# Nanobody variants against an HTH hxlR-type domain-containing protein

The target is an HTH hxlR-type domain-containing protein.

Target sequence: MGLPLRKNKAAPPPTCQVTDALGFLRGAWALNVVWQLRDQARRFGELRHDLPRISARVLSLRLHELESRGLVVRRALDSSPPSAEYALTALGRELLPAIDILASVGQKLIAAWEDPPPSA

Starting nanobody: EVQVVESGGGLVQPGGSLRLSCAASGFNVDRPWEIIAWYRQAPGNQHERVAIIFSHGDTEYPDSVKGRFTISRDNAKNTGYLQMNSLKSEDTAVYYCARKVLEFFYFTKKTYWGQGTQVTVSS

Structure prediction before any mutation:
């Protein structure tokens, strides 16, 4: 988070505790993972299928970070071989309306800047 | 592969109505933030966007068609619609549907265009 720099640079804004608490937002794919858990718990492989461009390493890091912040919970499944699924906590679910609002604003920004179609 | 097919164009008298359809197929999965838009181009003119519907149902129209055109979508049929009422000669154009697949998570867009459907309004 930071203000856009102008021609005459201003000092960057000071770090705030809310910004630090939301540090997971800086992680690639963080909000993508949250969104994919909106309807039901998902296994690791299912999340990779949903997000085919994410690496296994990045997905693992994002899930660990989301768990450590209490936004996602990992549940061991009674299966053979052993497996797990991930679900949003109640706090994690509070992010869903925020993601939706950001996506809505993003759509309108993209629509405003879109070039007309090419001639067929 | 993704295909977008427009239909419903044709010849109509001034004051008449037409309903265009924009069917899409070949999409892999869930598109929670897909935008559908309609553009038109008359001979000698630049393309003009005439309707857009966002994923949450918000719509926008330029003043030239506002009140006469209505965009809608049926996600179960993977089809968008443009209802065109009170048609005027200046509405004569080829109409193109765009399916804009937006994944918030990728911050990328992919626009899939149809081939166009002719609308002719003549007395």
């Amino acid at each position: 988070m930071g203000l856009p720099l102008r021609k005459n640079k201003a000092a960057p804004p000071p770090t705030c505790q809310v910004t630090d608490a939301l540090g997971f937002l800086r992680g690639a794919w963080a909000l993508n993972v949250v969104w994919q858990l909106r309807d039901q718990a998902r296994r690791f492989g299912e999340l990779r299928h949903d997000l085919p461009r994410i690496s296994a390493r990045v997905l693992s890091l994002r899930l660990h970070e989301l768990e450590s912040r209490g936004l996602v919970v990992r549940r061991a499944l009674d299966s053979s071989p052993p497996s797990a699924e991930y679900a949003l906590t109640a706090l994690g679910r509070e992010l869903l309306p925020a993601i939706d609002i950001l996506a809505s604003v993003g759509q309108k920004l993209i629509a405003a800047w879109e070039d007309p179609p090419p001639s067929a | 592969e993704v295909q977008v097919v427009e239909s419903g164009g044709g010849l109509v008298q001034p004051g008449g109505s037409l309903r265009l359809s924009c069917a899409a197929s070949g999409f892999n999965v869930d598109r929670p933030w897909e935008i559908i838009a309609w553009y038109r181009q008359a001979p000698g003119n630049q393309h003009e966007r005439v309707a857009i519907i966002f994923s949450h149902g918000d719509t926008e129209y330029p003043d030239s068609v506002k009140g006469r055109f209505t965009i809608s979508r049926d996600n179960a049929k993977n089809t968008g619609y443009l209802q065109m009422n009170s048609l005027k000669s200046e509405d004569t154009a080829v109409y193109y549907c765009a399916r804009k697949v937006l994944e918030f998570f990728y911050f990328t867009k992919k626009t899939y265009w149809g081939q166009g459907t002719q609308v002719t309004v003549s007395s």

Every structure, and every gain, loss or neutral effect, is a computational estimate rather than a measurement.

## Trial 1: W33M/I35Q

When W33M/I35Q is modeled, the complex is greatly destabilized. In the starting binder's CDR1, W33 lies against target W35, I99 and A103 and hydrogen-bonds to D100, while the binder's I35 rests on target Q107. The variant cannot be placed reliably, so its contacts are unknown. Losing the indole, which offers both a broad nonpolar face and a hydrogen-bond donor, is a plausible cause, though either substitution could contribute.

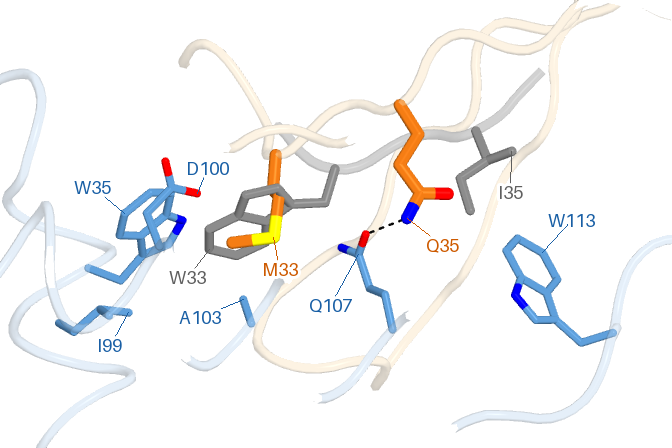
W33M/I35Q near target W35, I99, D100, A103 and Q107, with old side chains in gray, new ones in orange and target residues in blue. Throughout, dashed lines are the polar contacts of just the one model drawn; the text follows the consensus of the predictions, so the two can differ.

## Trial 2: I35H

I35H likely leaves complex formation about unchanged. The histidine touches target A111, whereas the isoleucine touches Q107, one helical turn away. Elsewhere, CDR3 picks up contacts and binder W33 loses its backbone hydrogen bond to target Q107. The exchange seems even, and the starting design remains the current lead.

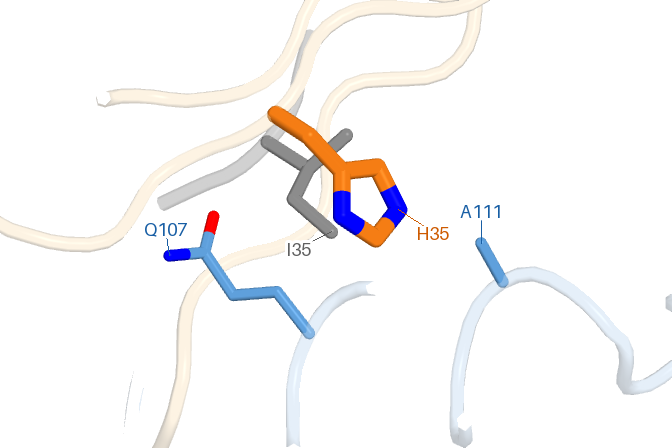
I35H beside target Q107 and A111.

## Trial 3: K109S

Carrying K109S, the modeled complex appears more stable, and this variant becomes the current lead. The CDR3 lysine leans on target I110, which the serine only grazes. However, binder I35 and K100 now reach I110, and binder L102 meets target A103. Removing a long, charged side chain may let its neighbors settle against the helix.

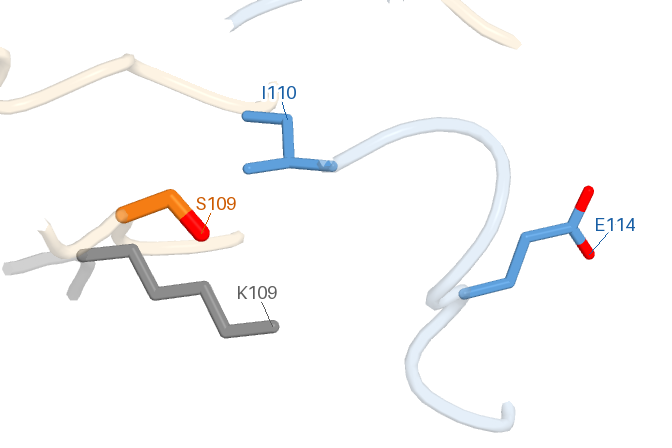
K109S beside target I110 and E114.

## Trial 4: W33I/F54Y

Modeling W33I/F54Y strongly destabilizes the complex relative to the current lead. The isoleucine still touches target W35 but loses I99, A103, Q107 and the hydrogen bond to D100. In CDR2, the tyrosine keeps target Q107 and K108 but gives up A111, and the whole binder shifts. Isoleucine is probably too small to replace the indole, although the tyrosine may share the blame.

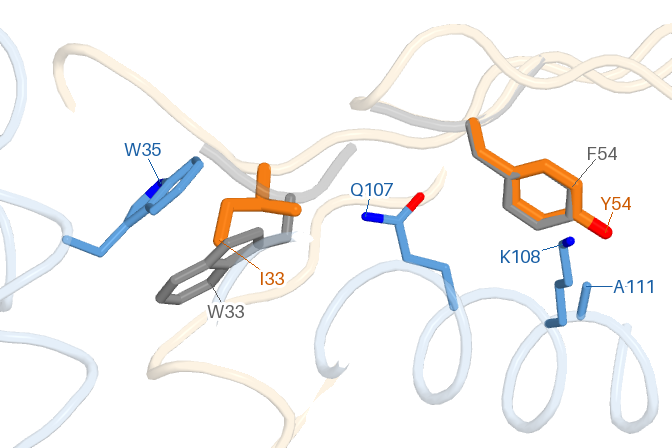
W33I/F54Y near target W35, Q107, K108 and A111, with the old binder laid onto the new pose.

## Trial 5: K100L/S109K

K100L/S109K likely disfavors complex formation. In the current lead, K100 of CDR3 lies along target I110 and hydrogen-bonds to its backbone. A leucine side chain cannot donate that bond and finds no lasting contact. The restored K109 returns to target I110, while binder I35 loses it. Since this also undoes a favorable substitution, the cost of K100L alone is unclear.

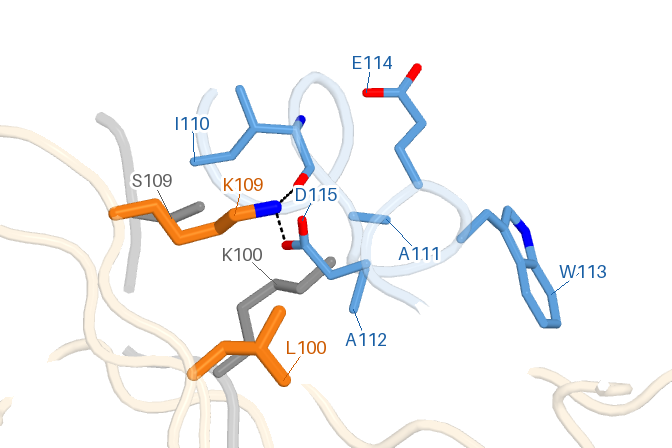
K100L/S109K along the target stretch from I110 to D115.

## Trial 6: F104V/T111K

With F104V/T111K, the predicted complex appears less stable than the current lead. F104 in CDR3 covers a nonpolar patch formed by target I99, L102 and A103, whereas the smaller valine merely brushes N32. Binder K111 gains a salt bridge to target E114 and a hydrogen bond to the D115 backbone, which the threonine scarcely reaches. These polar gains apparently fail to repay the lost packing.

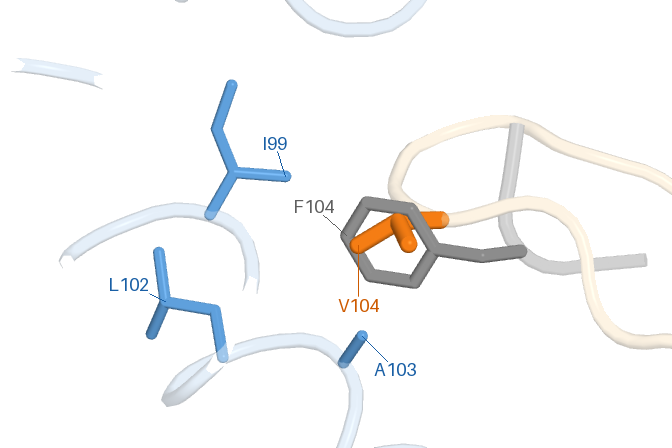
F104V beside target I99, L102 and A103.

## Trial 7: K100T/L102F

When K100T/L102F is modeled, the complex is stabilized, and both substitutions join K109S in the current lead. Binder T100 hydrogen-bonds to target E114, replacing the lysine's bond to the I110 backbone. Binder F102 meets the same target residues as the leucine: A103, G106, Q107 and I110. Alanine and glycine leave a shallow spot on this helix that a flat ring may fill better, but neither substitution is tested alone.

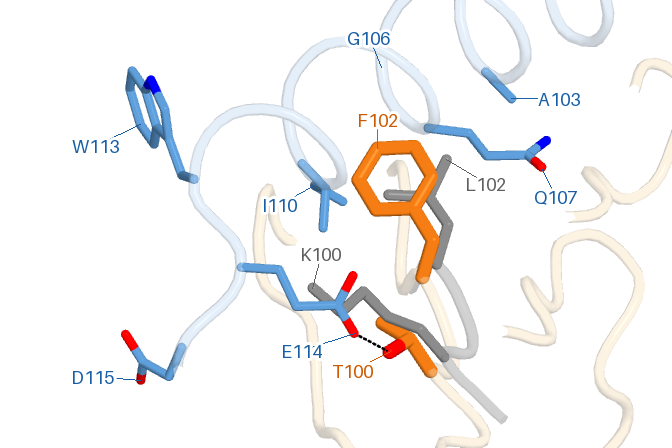
K100T/L102F near target A103, G106, Q107, I110 and E114.

## Trial 8: F54Y/F104L

F54Y/F104L is expected to disfavor complex formation. The tyrosine preserves the phenylalanine's contacts with target Q107, K108 and A111. The leucine holds target L102 and A103 but no longer reaches I99, and binder W33 comes off target Q107. Poorer coverage of the nonpolar patch would fit trial 6, though a penalty for the added hydroxyl remains possible.

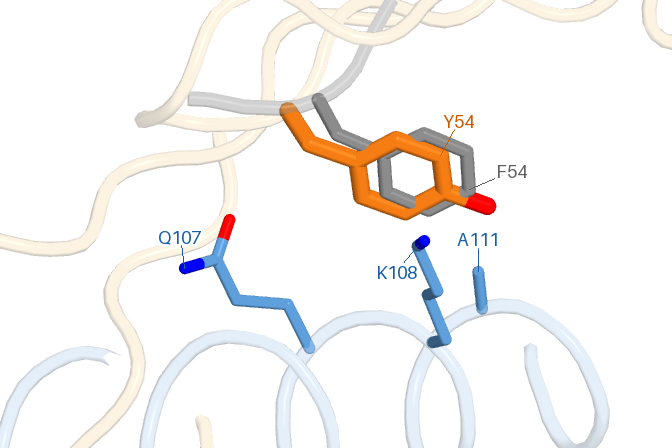
F54Y beside target Q107, K108 and A111.

## Trial 9: F102G

Carrying F102G, the computed complex appears far less stable than the current lead. Glycine gives up the ring's packing against target A103, G106, Q107 and I110, and binder F105 loses target W35. New backbone hydrogen bonds elsewhere do not compensate. This single substitution argues that binder position 102 needs bulk, and glycine may also loosen CDR3.

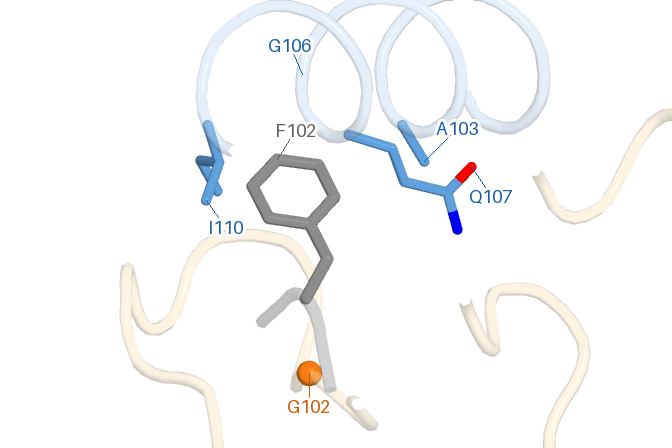
F102G opposite target A103, G106, Q107 and I110.

## Trial 10: S55D/D58G

Modeling S55D/D58G destabilizes the complex. In CDR2, D55 keeps a backbone hydrogen bond to target Q107 but loses the serine's side-chain bond, and it brings a negative charge near target D100. Glycine at binder position 58 removes the salt bridge to target K108. The acid thus moves from a positive partner to a negative neighbor, and either half of that move could hurt.

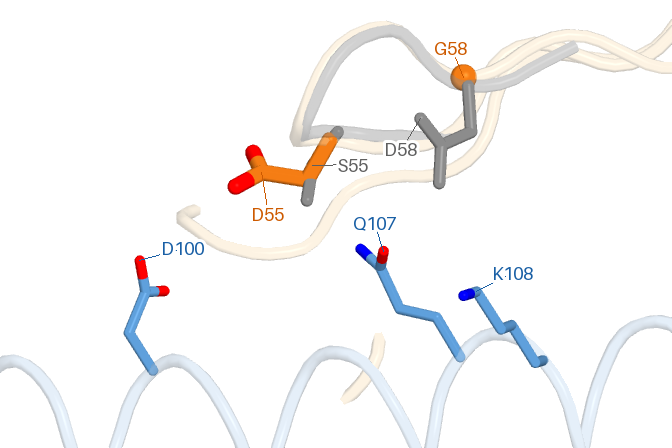
S55D/D58G near target D100, Q107 and K108.

## Trial 11: I35H/T111H

I35H/T111H is predicted to favor complex formation, and both substitutions enter the current lead. Binder H35 leaves target Q107 to touch A111 and hydrogen-bond to E114. Binder H111 also bonds to E114 and packs against it, where the threonine hardly makes contact. Framework H47 gains contacts with target P117 and S119. Because I35H alone is neutral in the starting design, the benefit may come from T111H or from several donors gathering around the glutamate.

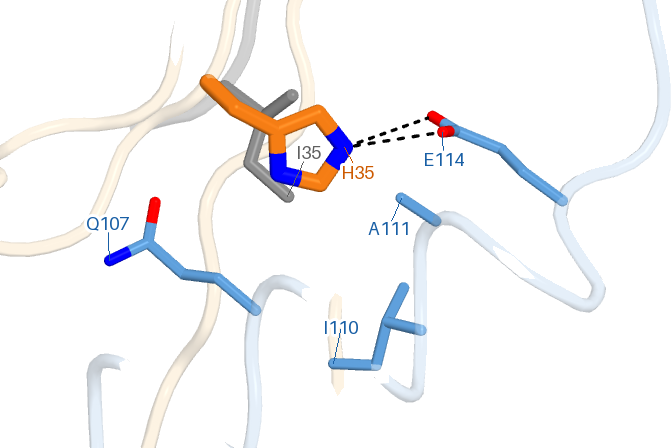
I35H near target Q107, I110, A111 and E114.

## Trial 12: F105Y

With F105Y, the modeled complex appears much less stable than the current lead. F105 of CDR3 nestles among target L31, N32, W35 and I99, while the tyrosine abandons them for L51. Binder F102 and F104 also rearrange their contacts. As the only addition is a hydroxyl, this largely nonpolar pocket probably lacks the room or a partner for it.

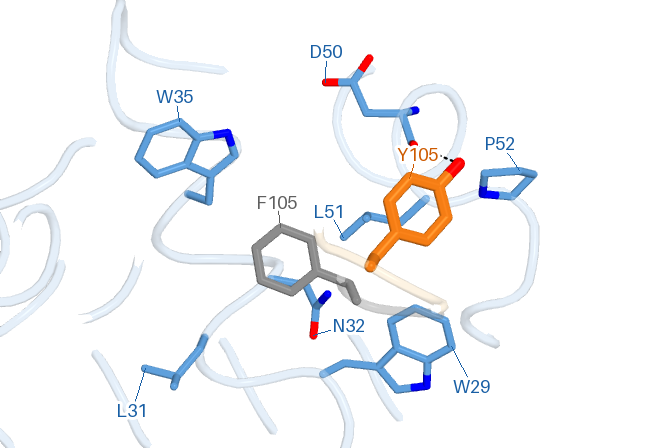
F105Y among target L31, N32, W35 and L51.

## Trial 13: F54V/F105H

When F54V/F105H is modeled, the complex is severely destabilized. No dependable pose emerges, so only the old contacts can guide us. Valine removes the ring lying over target Q107, K108 and A111, and histidine offers a smaller, polar ring to the pocket around target L31 and W35. Either could account for the loss.

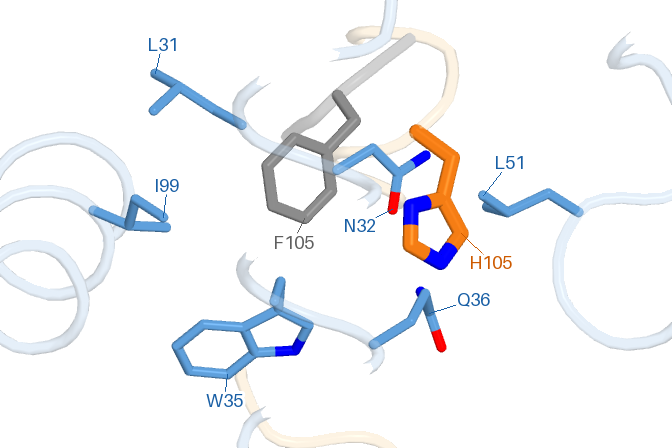
F105H near target L31, N32, W35 and I99, with the variant laid onto the earlier design's pose.

## Trial 14: H35M/F104Y

H35M/F104Y likely disfavors complex formation by a wide margin. Methionine rests on target Q107 and I110 instead of A111 and lacks the histidine's hydrogen bond to E114. Tyrosine retains target I99 but loses L102 and A103, perhaps because its hydroxyl suits that greasy patch poorly. Binder H47 also sheds its recently gained contacts. The two effects cannot be separated here.

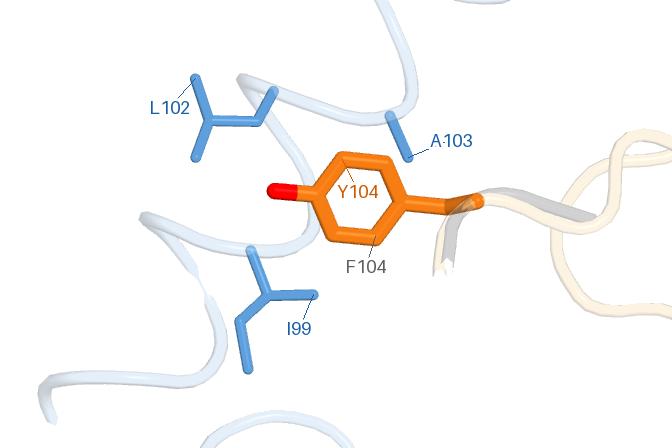
F104Y beside target I99, L102 and A103.

## Trial 15: F105I/Y106I

Carrying F105I/Y106I, the predicted complex appears far less stable than the current lead. Binder I105 only skims target N32, losing L31, W35 and I99, and binder I106 loses the tyrosine's contact with target W29. Short, branched side chains seem unable to reach where these CDR3 rings do.

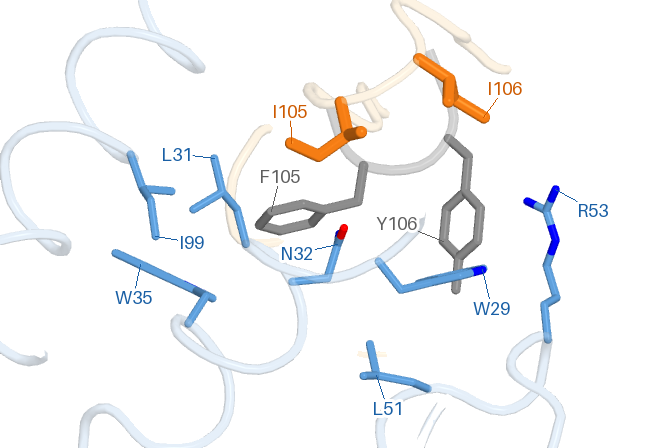
F105I/Y106I near target W29, L31, N32, W35 and I99.

## Trial 16: H56N

Modeling H56N leaves the stability of the complex essentially unaffected, and the current lead keeps H56. This CDR2 histidine packs against target D100 and hydrogen-bonds to it, whereas asparagine only glances off K108. The contacts do not explain why that loss costs so little.

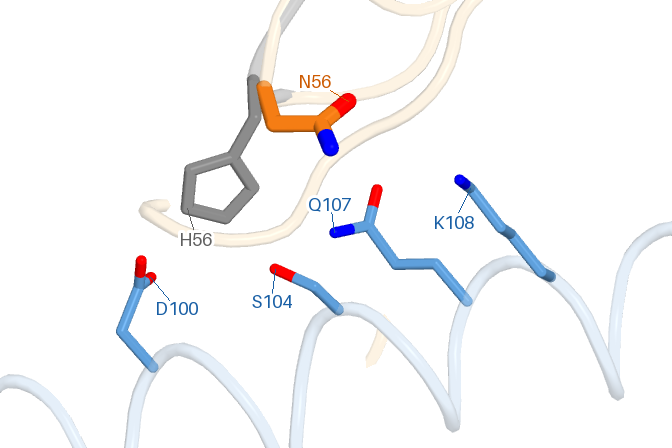
H56N near target D100, S104, Q107 and K108.

## The best design and what the target wants

The best design carries I35H/K100T/L102F/K109S/T111H. Its complex is predicted to be far more stable than the starting one, with moderate confidence in the modeled interface.

Final nanobody: EVQVVESGGGLVQPGGSLRLSCAASGFNVDRPWEHIAWYRQAPGNQHERVAIIFSHGDTEYPDSVKGRFTISRDNAKNTGYLQMNSLKSEDTAVYYCARTVFEFFYFTSKHYWGQGTQVTVSS

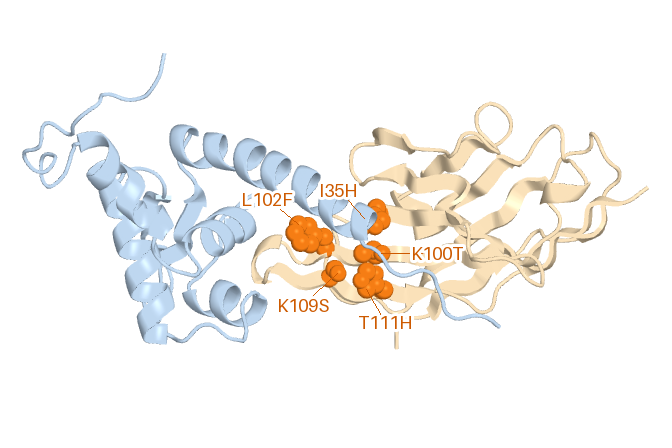
The whole final complex, with the target in pale blue, the binder in pale orange and side chains that differ from the start as orange spheres.

The predictions favor an aromatic core. Binder W33 spans target W35, I99 and A103 while bonding to D100, binder F102 covers the helix around target G106, binder F104 sits on target I99, L102 and A103, and binder F105 fills the pocket by target L31 and W35. Single substitutions support binder positions 102 and 105, whereas the evidence for W33, F54, F104 and Y106 comes only from pairs.

Around that core, the models favor hydrogen-bonding side chains at binder positions 35, 100 and 111 facing target E114, a small serine at binder position 109, and binder S55 and D58 opposite target Q107 and K108. Binder position 56 accepts histidine or asparagine. The predictions argue against shrinking the core rings, adding polar groups to those on nonpolar surfaces, especially F105, and moving CDR2's negative charge from target K108 toward D100.